# Designing a nanobody against a Sphingomonas dehydrogenase

The target is the E1 component of 2-oxoglutarate dehydrogenase from Sphingomonas.

Target sequence, possibly a single domain: MKLVDYLEAHSLTHEQFAGILGCSQPTVTRFVHGIRRPSRFLMRRIAEATGGVVTPNDFLDESPPPFQDPPRRHRRTAPGMATA

Starting nanobody, numbered sequentially along the chain: QVQLVESGGGSVQAGGSLRLSCAASGSSFSSYNMGWYRQAPGKQRELVAAIPTNGFEIYADFVKGRFTISRDNAKNTVYLQMNSLKPEDTAVYYCKAWLGDDDGDTEAGDYWGQGTQVTVSS

Here is the predicted structure of the unmutated complex.
């Protein structure tokens, strides 16, 4: 389950979830918007806090598209954590 | 470094109450976020309630007002008052202490107790 969907389903604010993780609210907002991927450590805390419903794989679908229109400039996406 | 010892677990009938305690030793308790997690057989460990250093109380959705987390920094203790217990609350309950780390580069800031069994029979 995506983090944004988990937070909505469980009525958790970004600030509340930041308190659960031990990070700042802007950091959770960046995770939700896909601006940054959590570190391995914070991914572990996310999995623990959600009972495994939000997994590292839920942050991996930010891959570049397989084909792009010629006039567009590419965004680089840092590699996410591999499964297991 | 912090060491955590849970107590107050046991067996209770549905609708009953238990109060869990977690005593911390070894370091500055007031600097730690504190919380309770649980693990039922065949499931991953999940959050029950958290009380970060700012004193906000955060509860998992399934708690639905039945549990109350509190902390006493003078006694280095965190509590979980569990009311209206249900058979699905049966699990090992773990106390956790963790430091704030926005960069997420250290595992040295997470500490777990050994767990206390809570069993709720119908």
């Amino acid at each position: 389950m995506k983090l944004v969907d988990y937070l909505e389903a469980h009525s958790l604010t970004h600030e509340q979830f930041a308190g659960i993780l031990g990070c700042s609210q802007p950091t959770v907002t960046r995770f939700v918007h896909g601006i940054r991927r959590p570190s391995r450590f914070l991914m572990r805390r996310i999995a623990e806090a959600t009972g495994g419903v939000v997994t590292p794989n839920d942050f991996l679908d930010e891959s570049p598209p397989p084909f792009q229109d010629p006039p567009r400039r590419h965004r680089r996406t840092a590699p996410g954590m591999a499964t297991a | 470094q912090v060491q955590l010892v849970e107590s107050g677990g046991g067996s209770v009938q549905a609708g009953g109450s238990l109060r869990l305690s977690c005593a911390a030793s070894g370091s500055s308790f007031s600097s730690y976020n504190m919380g309770w997690y649980r693990q039922a057989p065949g499931k991953q460990r999940e959050l029950v309630a958290a009380i970060p250093t700012n004193g906000f109380e955060i509860y998992a959705d399934f708690v639905k007002g039945r549990f109350t987390i509190s902390r006493d920094n003078a006694k280095n203790t965190v509590y979980l008052q569990m009311n209206s217990l249900k058979p699905e609350d049966t699990a090992v309950y773990y106390c956790k202490a963790w430091l704030g780390d926005d960069d997420g580069d250290t595992e040295a800031g997470d500490y777990w107790g050994q767990g206390t069994q809570v069993t709720v029979s119908s």

Every structure and binding outcome here is a computer prediction, not a measurement.

## Design 1: Lys96→Val/Gly100→Pro

Is predicted binding lower or higher after Lys96→Val/Gly100→Pro?

Result: Much lower. In the parent, our best design so far, Lys96 of the binder's CDR3 loop forms a salt bridge with target Glu48, close to the like-charged target Arg45. Binder Gly100 only grazes target Gly22. Valine removes the charge, proline restricts the backbone, and the mutant cannot be placed reliably on the target. Either mutation could be responsible, and neither is kept.

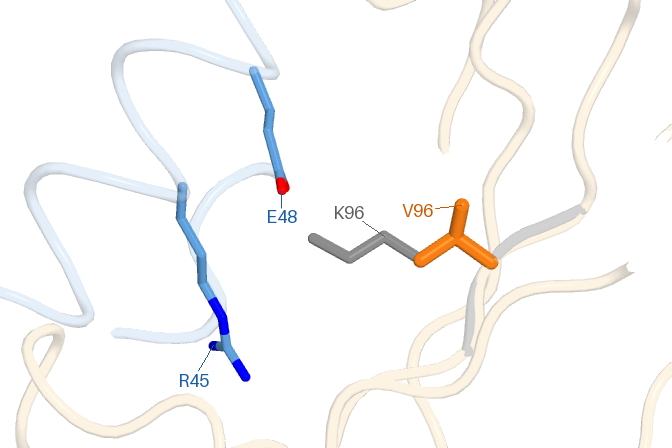
Lys96→Val laid onto the parent's pose near target Arg45 and Glu48, with the old side chain gray, the new one orange and target residues blue. The close-ups each come from a single predicted structure, whose polar contacts are dashed; some don't hold up in repeat predictions, and the text doesn't count them.

## Design 2: Lys96→Arg

What does Lys96→Arg do to how well the binder recognises the target?

Result: Predicted recognition suffers badly. Arginine preserves the positive charge, yet again no dependable binding pose emerges. Charge alone is evidently not enough: lysine may reach target Glu48 in a way the bulkier arginine cannot, with target Arg45 so close. Lys96 stays.

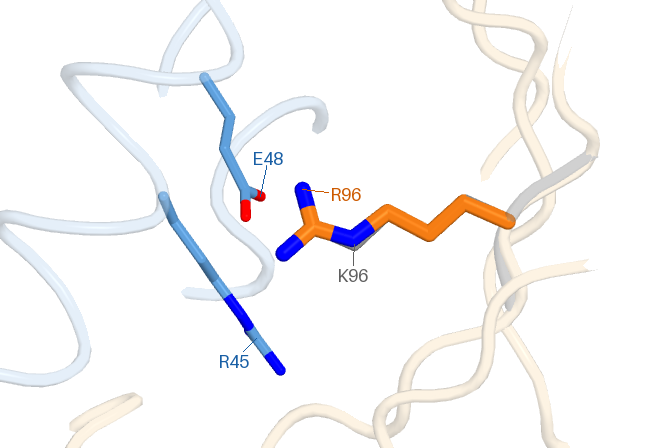
Lys96→Arg laid onto the parent's pose, beside target Arg45 and Glu48.

## Design 3: Gly100→Asn

Does Gly100→Asn improve or worsen binding?

Result: It improves predicted binding. Where glycine made only glancing contact, binder Asn100 rests against Gly22 in a target loop. A target glycine leaves its backbone exposed, and a small polar side chain plausibly covers that surface well. This design becomes the parent.

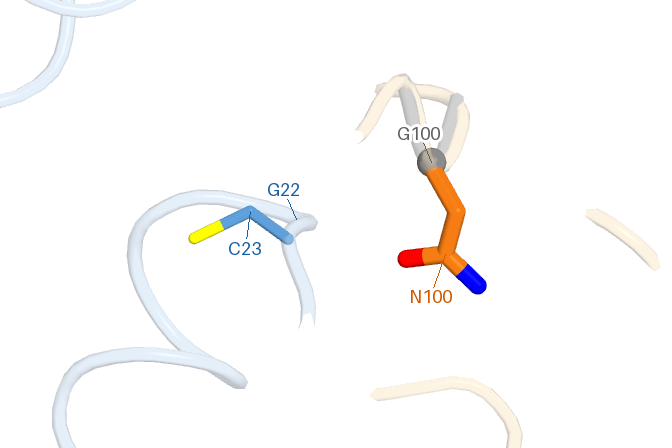
Gly100→Asn beside target Gly22 and Cys23.

## Design 4: Ala108→Gly

Would Ala108→Gly make the binder better?

Result: Probably not; the prediction looks unchanged. Alanine at this CDR3 position just brushes target Phe41, and glycine brushes target Phe41 and Arg45, so the methyl group seems to contribute little. Elsewhere, binder Asp103 gains a salt bridge to target Arg36 while binder Asn100 loses its packing on target Gly22, changes that may cancel. The parent stands.

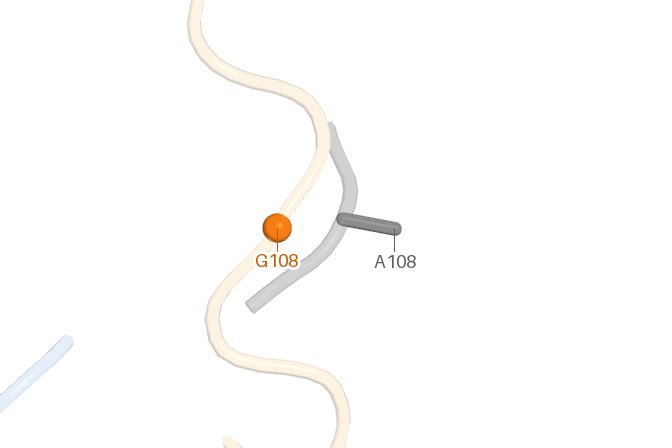
Close-up of Ala108→Gly, with no target residue near enough to draw.

## Design 5: Leu99→Arg/Asp110→Glu

What is the expected affinity change for Leu99→Arg/Asp110→Glu?

Result: A decrease. Both mutations lie in CDR3. Position 99 keeps its backbone hydrogen bond to target Arg45. Glu110 keeps aspartate's salt bridges to target Arg44 and Arg45 but no longer packs against target Phe41, while binder Asp102 picks up target Cys23.

The longer acid may fit less well, or the new arginine may be unwelcome near a positively charged helix. This design cannot separate the two, and both are dropped.

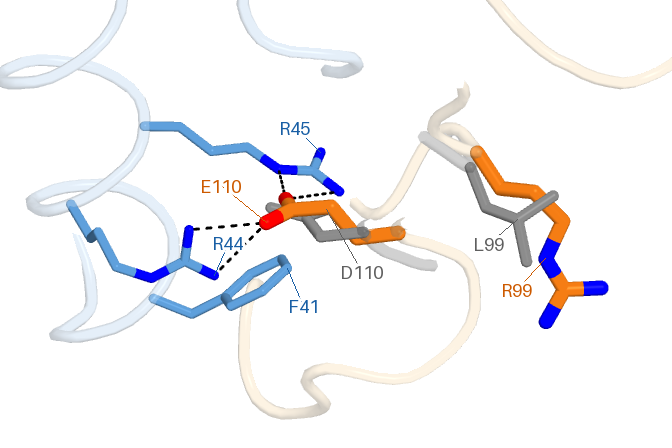
Leu99→Arg/Asp110→Glu with target Phe41, Arg44 and Arg45.

## Design 6: Leu99→Glu/Thr106→Gly

In which direction does Leu99→Glu/Thr106→Gly push binding?

Result: Nowhere; predicted binding stays put. Binder Glu99 makes the same backbone hydrogen bond to target Arg45 as leucine. Farther along CDR3, Gly106 gives up threonine's faint contact with target Phe41, and binder Asp110 also stops packing on that ring. These losses appear to cost little, and the parent is unchanged.

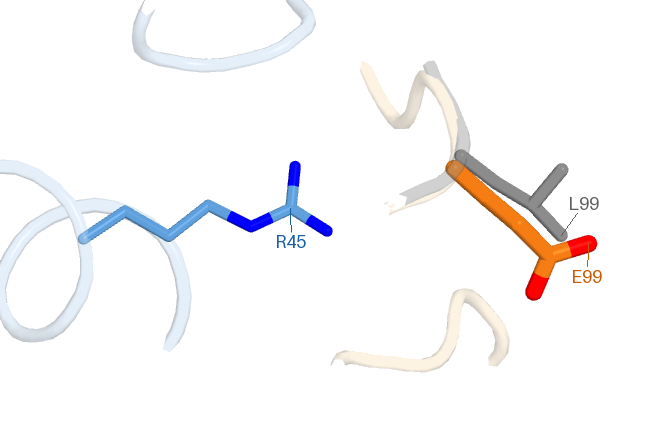
Leu99→Glu beside target Arg45.

## Design 7: Leu99→Gln

Is predicted binding lower or higher after Leu99→Gln?

Result: Neither; it is essentially the same. The hydrogen bond to target Arg45 survives again. Binder position 99 seems to work through its backbone, which would explain why hydrophobic, acidic and neutral polar side chains all serve. Leu99 remains.

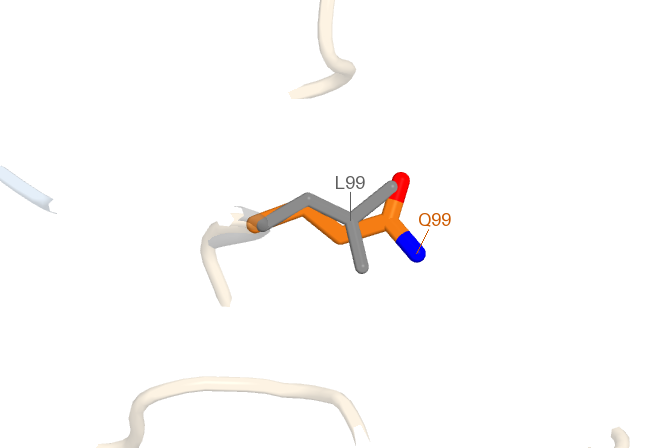
Close-up of Leu99→Gln, with no target residue within drawing range.

## Design 8: Asp101→Tyr/Ala108→Pro

How does Asp101→Tyr/Ala108→Pro affect recognition of the target?

Result: Predicted recognition improves. Tyr101, in CDR3, keeps aspartate's backbone-to-backbone hydrogen bond with target Gly22 and adds packing against target Phe41 and Leu42. Pro108 settles on target Phe41, which alanine hardly reached, and binder Glu107 joins it.

In exchange, binder Asp102 and Gly104 lose hydrogen bonds to target Ser24 and Ser39 respectively, and binder Asp110 comes off target Phe41. Covering the hydrophobic patch seems worth that price, though the credit cannot be divided from this design alone. Both mutations enter the parent.

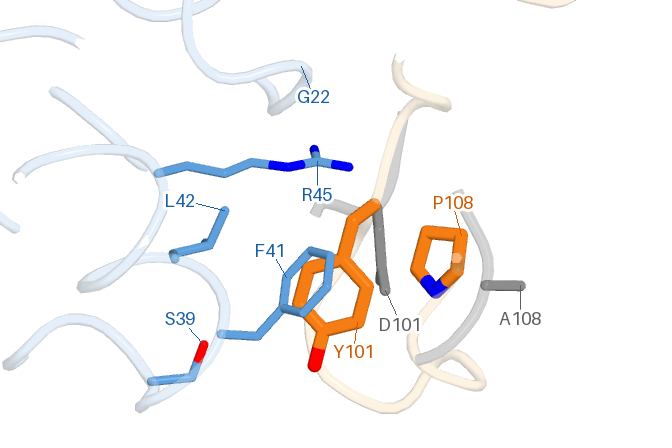
Asp101→Tyr/Ala108→Pro with target Gly22, Ser39, Phe41, Leu42 and Arg45.

## Design 9: Ala50→Gly/Asp110→Ser

Does Ala50→Gly/Asp110→Ser improve or worsen binding?

Result: It worsens predicted binding sharply. Ser110 offers only a hydrogen bond to target Arg45, replacing aspartate's salt bridges to target Arg44 and Arg45. In CDR2, Gly50 loses alanine's light touch on target Ile20, and binder Ile58 slips off target Gly19. New packing between binder Pro108 and target Arg45 does not compensate. The missing charge is the likelier cause, but both mutations could matter. Neither is kept.

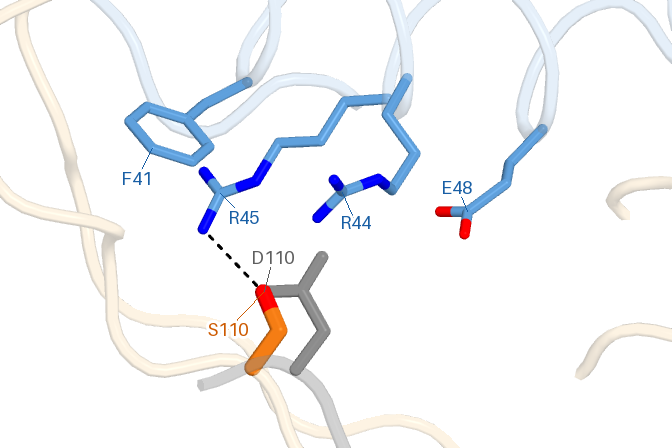
Asp110→Ser with target Phe41, Arg44, Arg45 and Glu48.

## Design 10: Thr106→Pro

Would Thr106→Pro make the binder better?

Result: Probably not; it is predicted to bind about equally well. Neither threonine nor proline holds a lasting contact with the target here, and this part of CDR3 seems to tolerate the stiffer backbone. The parent keeps Thr106.

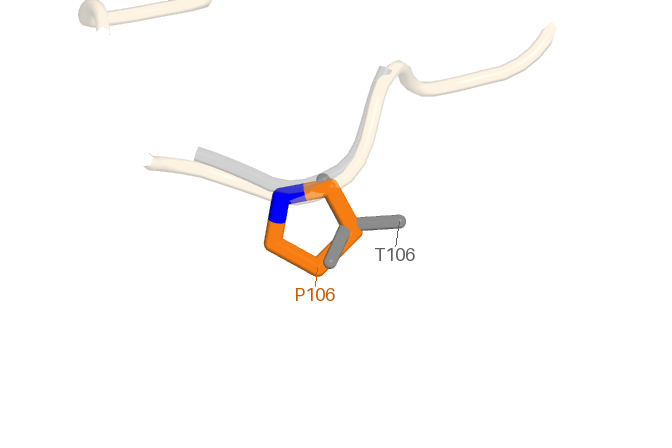
Close-up of Thr106→Pro, with no target residue close enough to show.

## Design 11: Tyr101→Met

What is the expected affinity change for Tyr101→Met?

Result: None to speak of. Binder Met101 retains the backbone bond to target Gly22 and the packing on target Phe41 and Leu42, and also reaches target Arg45. Binder Gly104 regains its hydrogen bond to target Ser39. The patch appears to want hydrophobic bulk, aromatic or not. With no clear gain, Tyr101 stays.

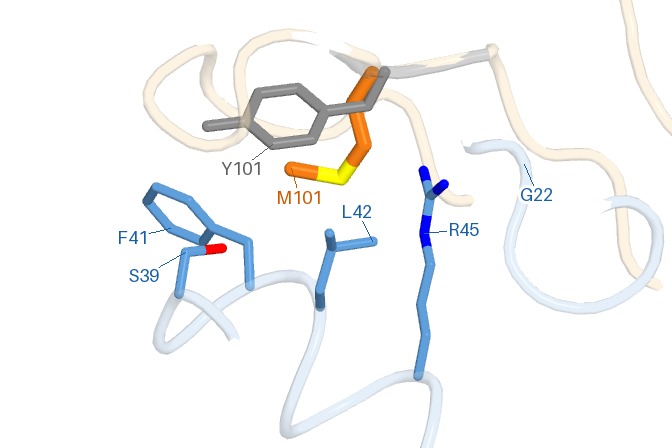
Tyr101→Met, with the parent laid onto the new pose, near target Gly22, Ser39, Phe41, Leu42 and Arg45.

## Design 12: Tyr101→Asp

In which direction does Tyr101→Asp push binding?

Result: Downward, in the prediction. Binder Asp101 still bonds to the backbone of target Gly22, and binder Asp102 recovers its hydrogen bond to target Ser24, but the packing from position 101 on target Phe41 and Leu42 disappears. Because binder Pro108 is still present, this reversal shows that tyrosine contributes in its own right, probably by covering that patch. It is retained.

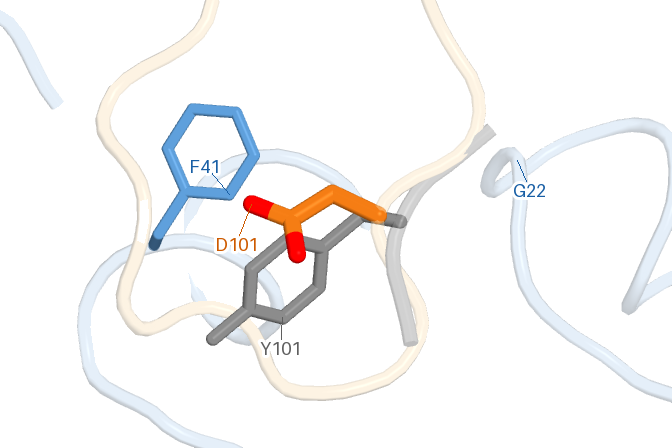
Tyr101→Asp, with the parent laid onto the new pose, near target Gly22 and Phe41.

## Design 13: Asp110→Gly

Is predicted binding lower or higher after Asp110→Gly?

Result: Far lower. Binder Gly110 makes no stable contact with the target, so the salt bridges to target Arg44 and Arg45 are gone. Those apparently outweigh any repulsion between aspartate and nearby target Glu48. This single mutation supports the reading that lost charge hurt design 9. Asp110 stays.

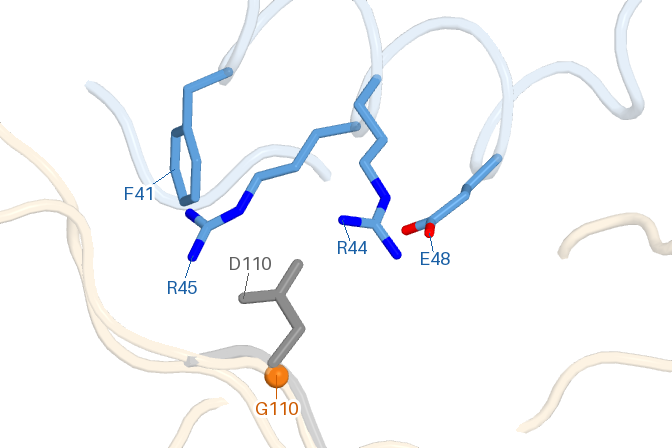
Asp110→Gly with target Phe41, Arg44, Arg45 and Glu48.

## Design 14: Phe56→Met/Trp98→Tyr

What effect does Phe56→Met/Trp98→Tyr have on recognition?

Result: Predicted recognition improves. In CDR3, Trp98 hydrogen-bonded to the backbone of target Ile20 and packed against target Ile20 and Arg45. Tyr98 does all that, adds a hydrogen bond to the backbone of target Gly19, and extends its packing to target Leu21 and Gly22. Its hydroxyl plausibly suits the exposed carbonyls at the end of this helix.

In CDR2, flexible Met56 lies against target Glu15 and Gln16, whereas phenylalanine only skimmed Glu15. Either mutation may drive the gain, and both join the parent.

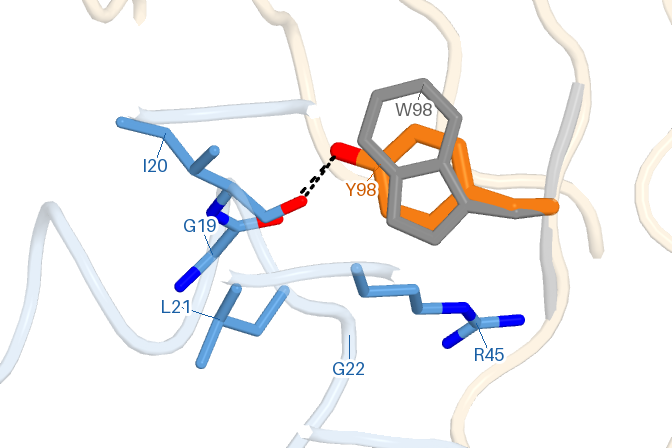
Trp98→Tyr, with the parent laid onto the new pose, among target Gly19, Ile20, Leu21, Gly22 and Arg45.

## Design 15: Ile58→Thr/Pro108→Leu

Does Ile58→Thr/Pro108→Leu improve or worsen binding?

Result: It worsens predicted binding. Ile58 in CDR2 spans target Gln16, Gly19 and Ile20, but the smaller, more polar threonine packs only on Ile20. Binder Leu108 merely grazes target Phe41 and Arg45, losing proline's snug contact with the ring, and binder Asp110 loses its salt bridge to target Arg44. Both sites loosen, so the blame cannot be assigned. The parent stands.

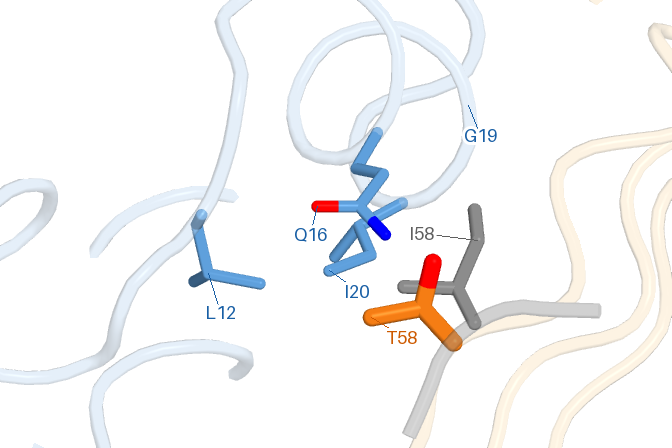
Ile58→Thr with target Leu12, Gln16, Gly19 and Ile20.

## Design 16: Tyr98→Ser

Would Tyr98→Ser make the binder better?

Result: Probably not; the prediction looks much worse. Serine has a hydroxyl too, but seems too short to deliver it to the backbone of target Gly19 and Ile20. Tyrosine's packing is lost, leaving a faint touch on target Arg45, and the binder's framework Tyr37 loses its packing on target Glu48. Tyr98 is kept.

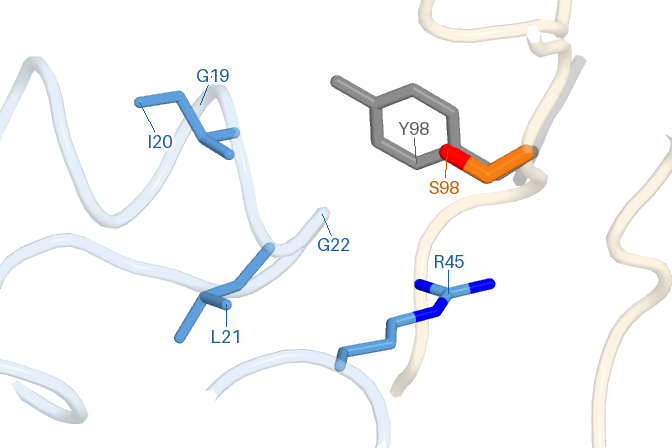
Tyr98→Ser with target Gly19, Ile20, Leu21, Gly22 and Arg45.

## Design 17: Tyr98→Asp/Pro108→Ile

What is the expected affinity change for Tyr98→Asp/Pro108→Ile?

Result: A large decrease. The mutant has no trustworthy pose, so its contacts cannot be read. Binder Asp98 would put a short, charged group where a ring lay against target Ile20 and Leu21, and binder Ile108 replaces the proline on target Phe41. Design 16 suggests that losing the ring could account for much of the damage. Neither mutation is carried forward.

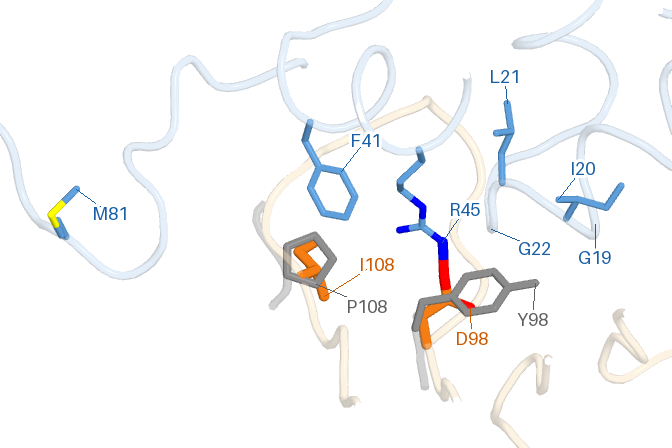
Tyr98→Asp/Pro108→Ile near target Gly19, Ile20, Leu21, Gly22, Phe41 and Arg45.

## Design 18: Asp102→Thr

In which direction does Asp102→Thr push binding?

Result: Neither way; predicted binding holds steady. In this parent, Asp102 of CDR3 only brushes target Cys23, Ser24 and Thr27, so little is lost when threonine drifts out of contact. Binder Met56 also lets go of target Gln16, without evident cost. The parent is retained.

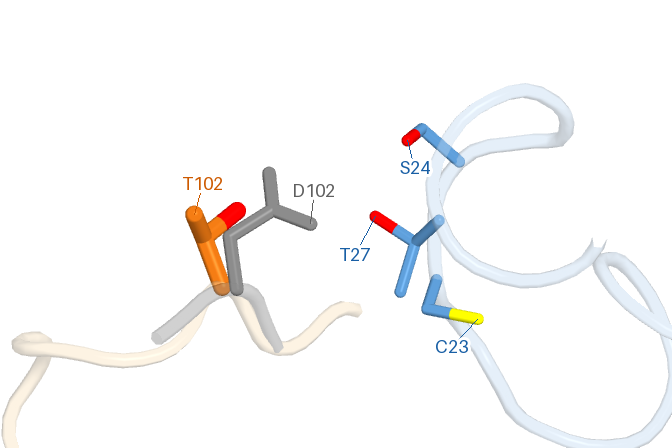
Asp102→Thr with target Cys23, Ser24 and Thr27.

## What this target wants

The best binder overall is design 14, carrying Phe56→Met/Trp98→Tyr/Gly100→Asn/Asp101→Tyr/Ala108→Pro. It has a confidently modelled interface and is predicted to bind far better than the starting nanobody.

Final sequence: QVQLVESGGGSVQAGGSLRLSCAASGSSFSSYNMGWYRQAPGKQRELVAAIPTNGMEIYADFVKGRFTISRDNAKNTVYLQMNSLKPEDTAVYYCKAYLNYDDGDTEPGDYWGQGTQVTVSS

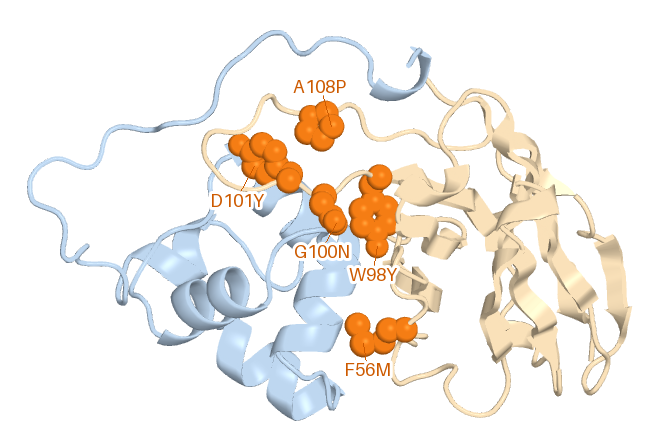
The final complex, with the target pale blue, the binder pale orange and the side chains that differ from the start as orange spheres.

The predictions favor a CDR3 that covers two neighbouring patches. Against target Gly19 to Gly22, they favor a large aromatic hydrogen-bond donor at binder position 98, tyrosine in the best design, with asparagine at 100. Against target Phe41 and Leu42, they favor hydrophobic bulk at 101, either tyrosine or methionine, with Pro108 alongside.

They also favor specific charge partners: binder Lys96 for target Glu48, and binder Asp110 for target Arg44 and Arg45. In CDR2, Met56 and Ile58 cover the target helix from Glu15 to Ile20, though neither was tested alone. Binder positions 99, 102 and 106 tolerate several substitutions without predicted benefit.

The changes to avoid, by these predictions, are shrinking binder position 98, returning 101 to aspartate, removing the charge at 110 and replacing Lys96, even with arginine.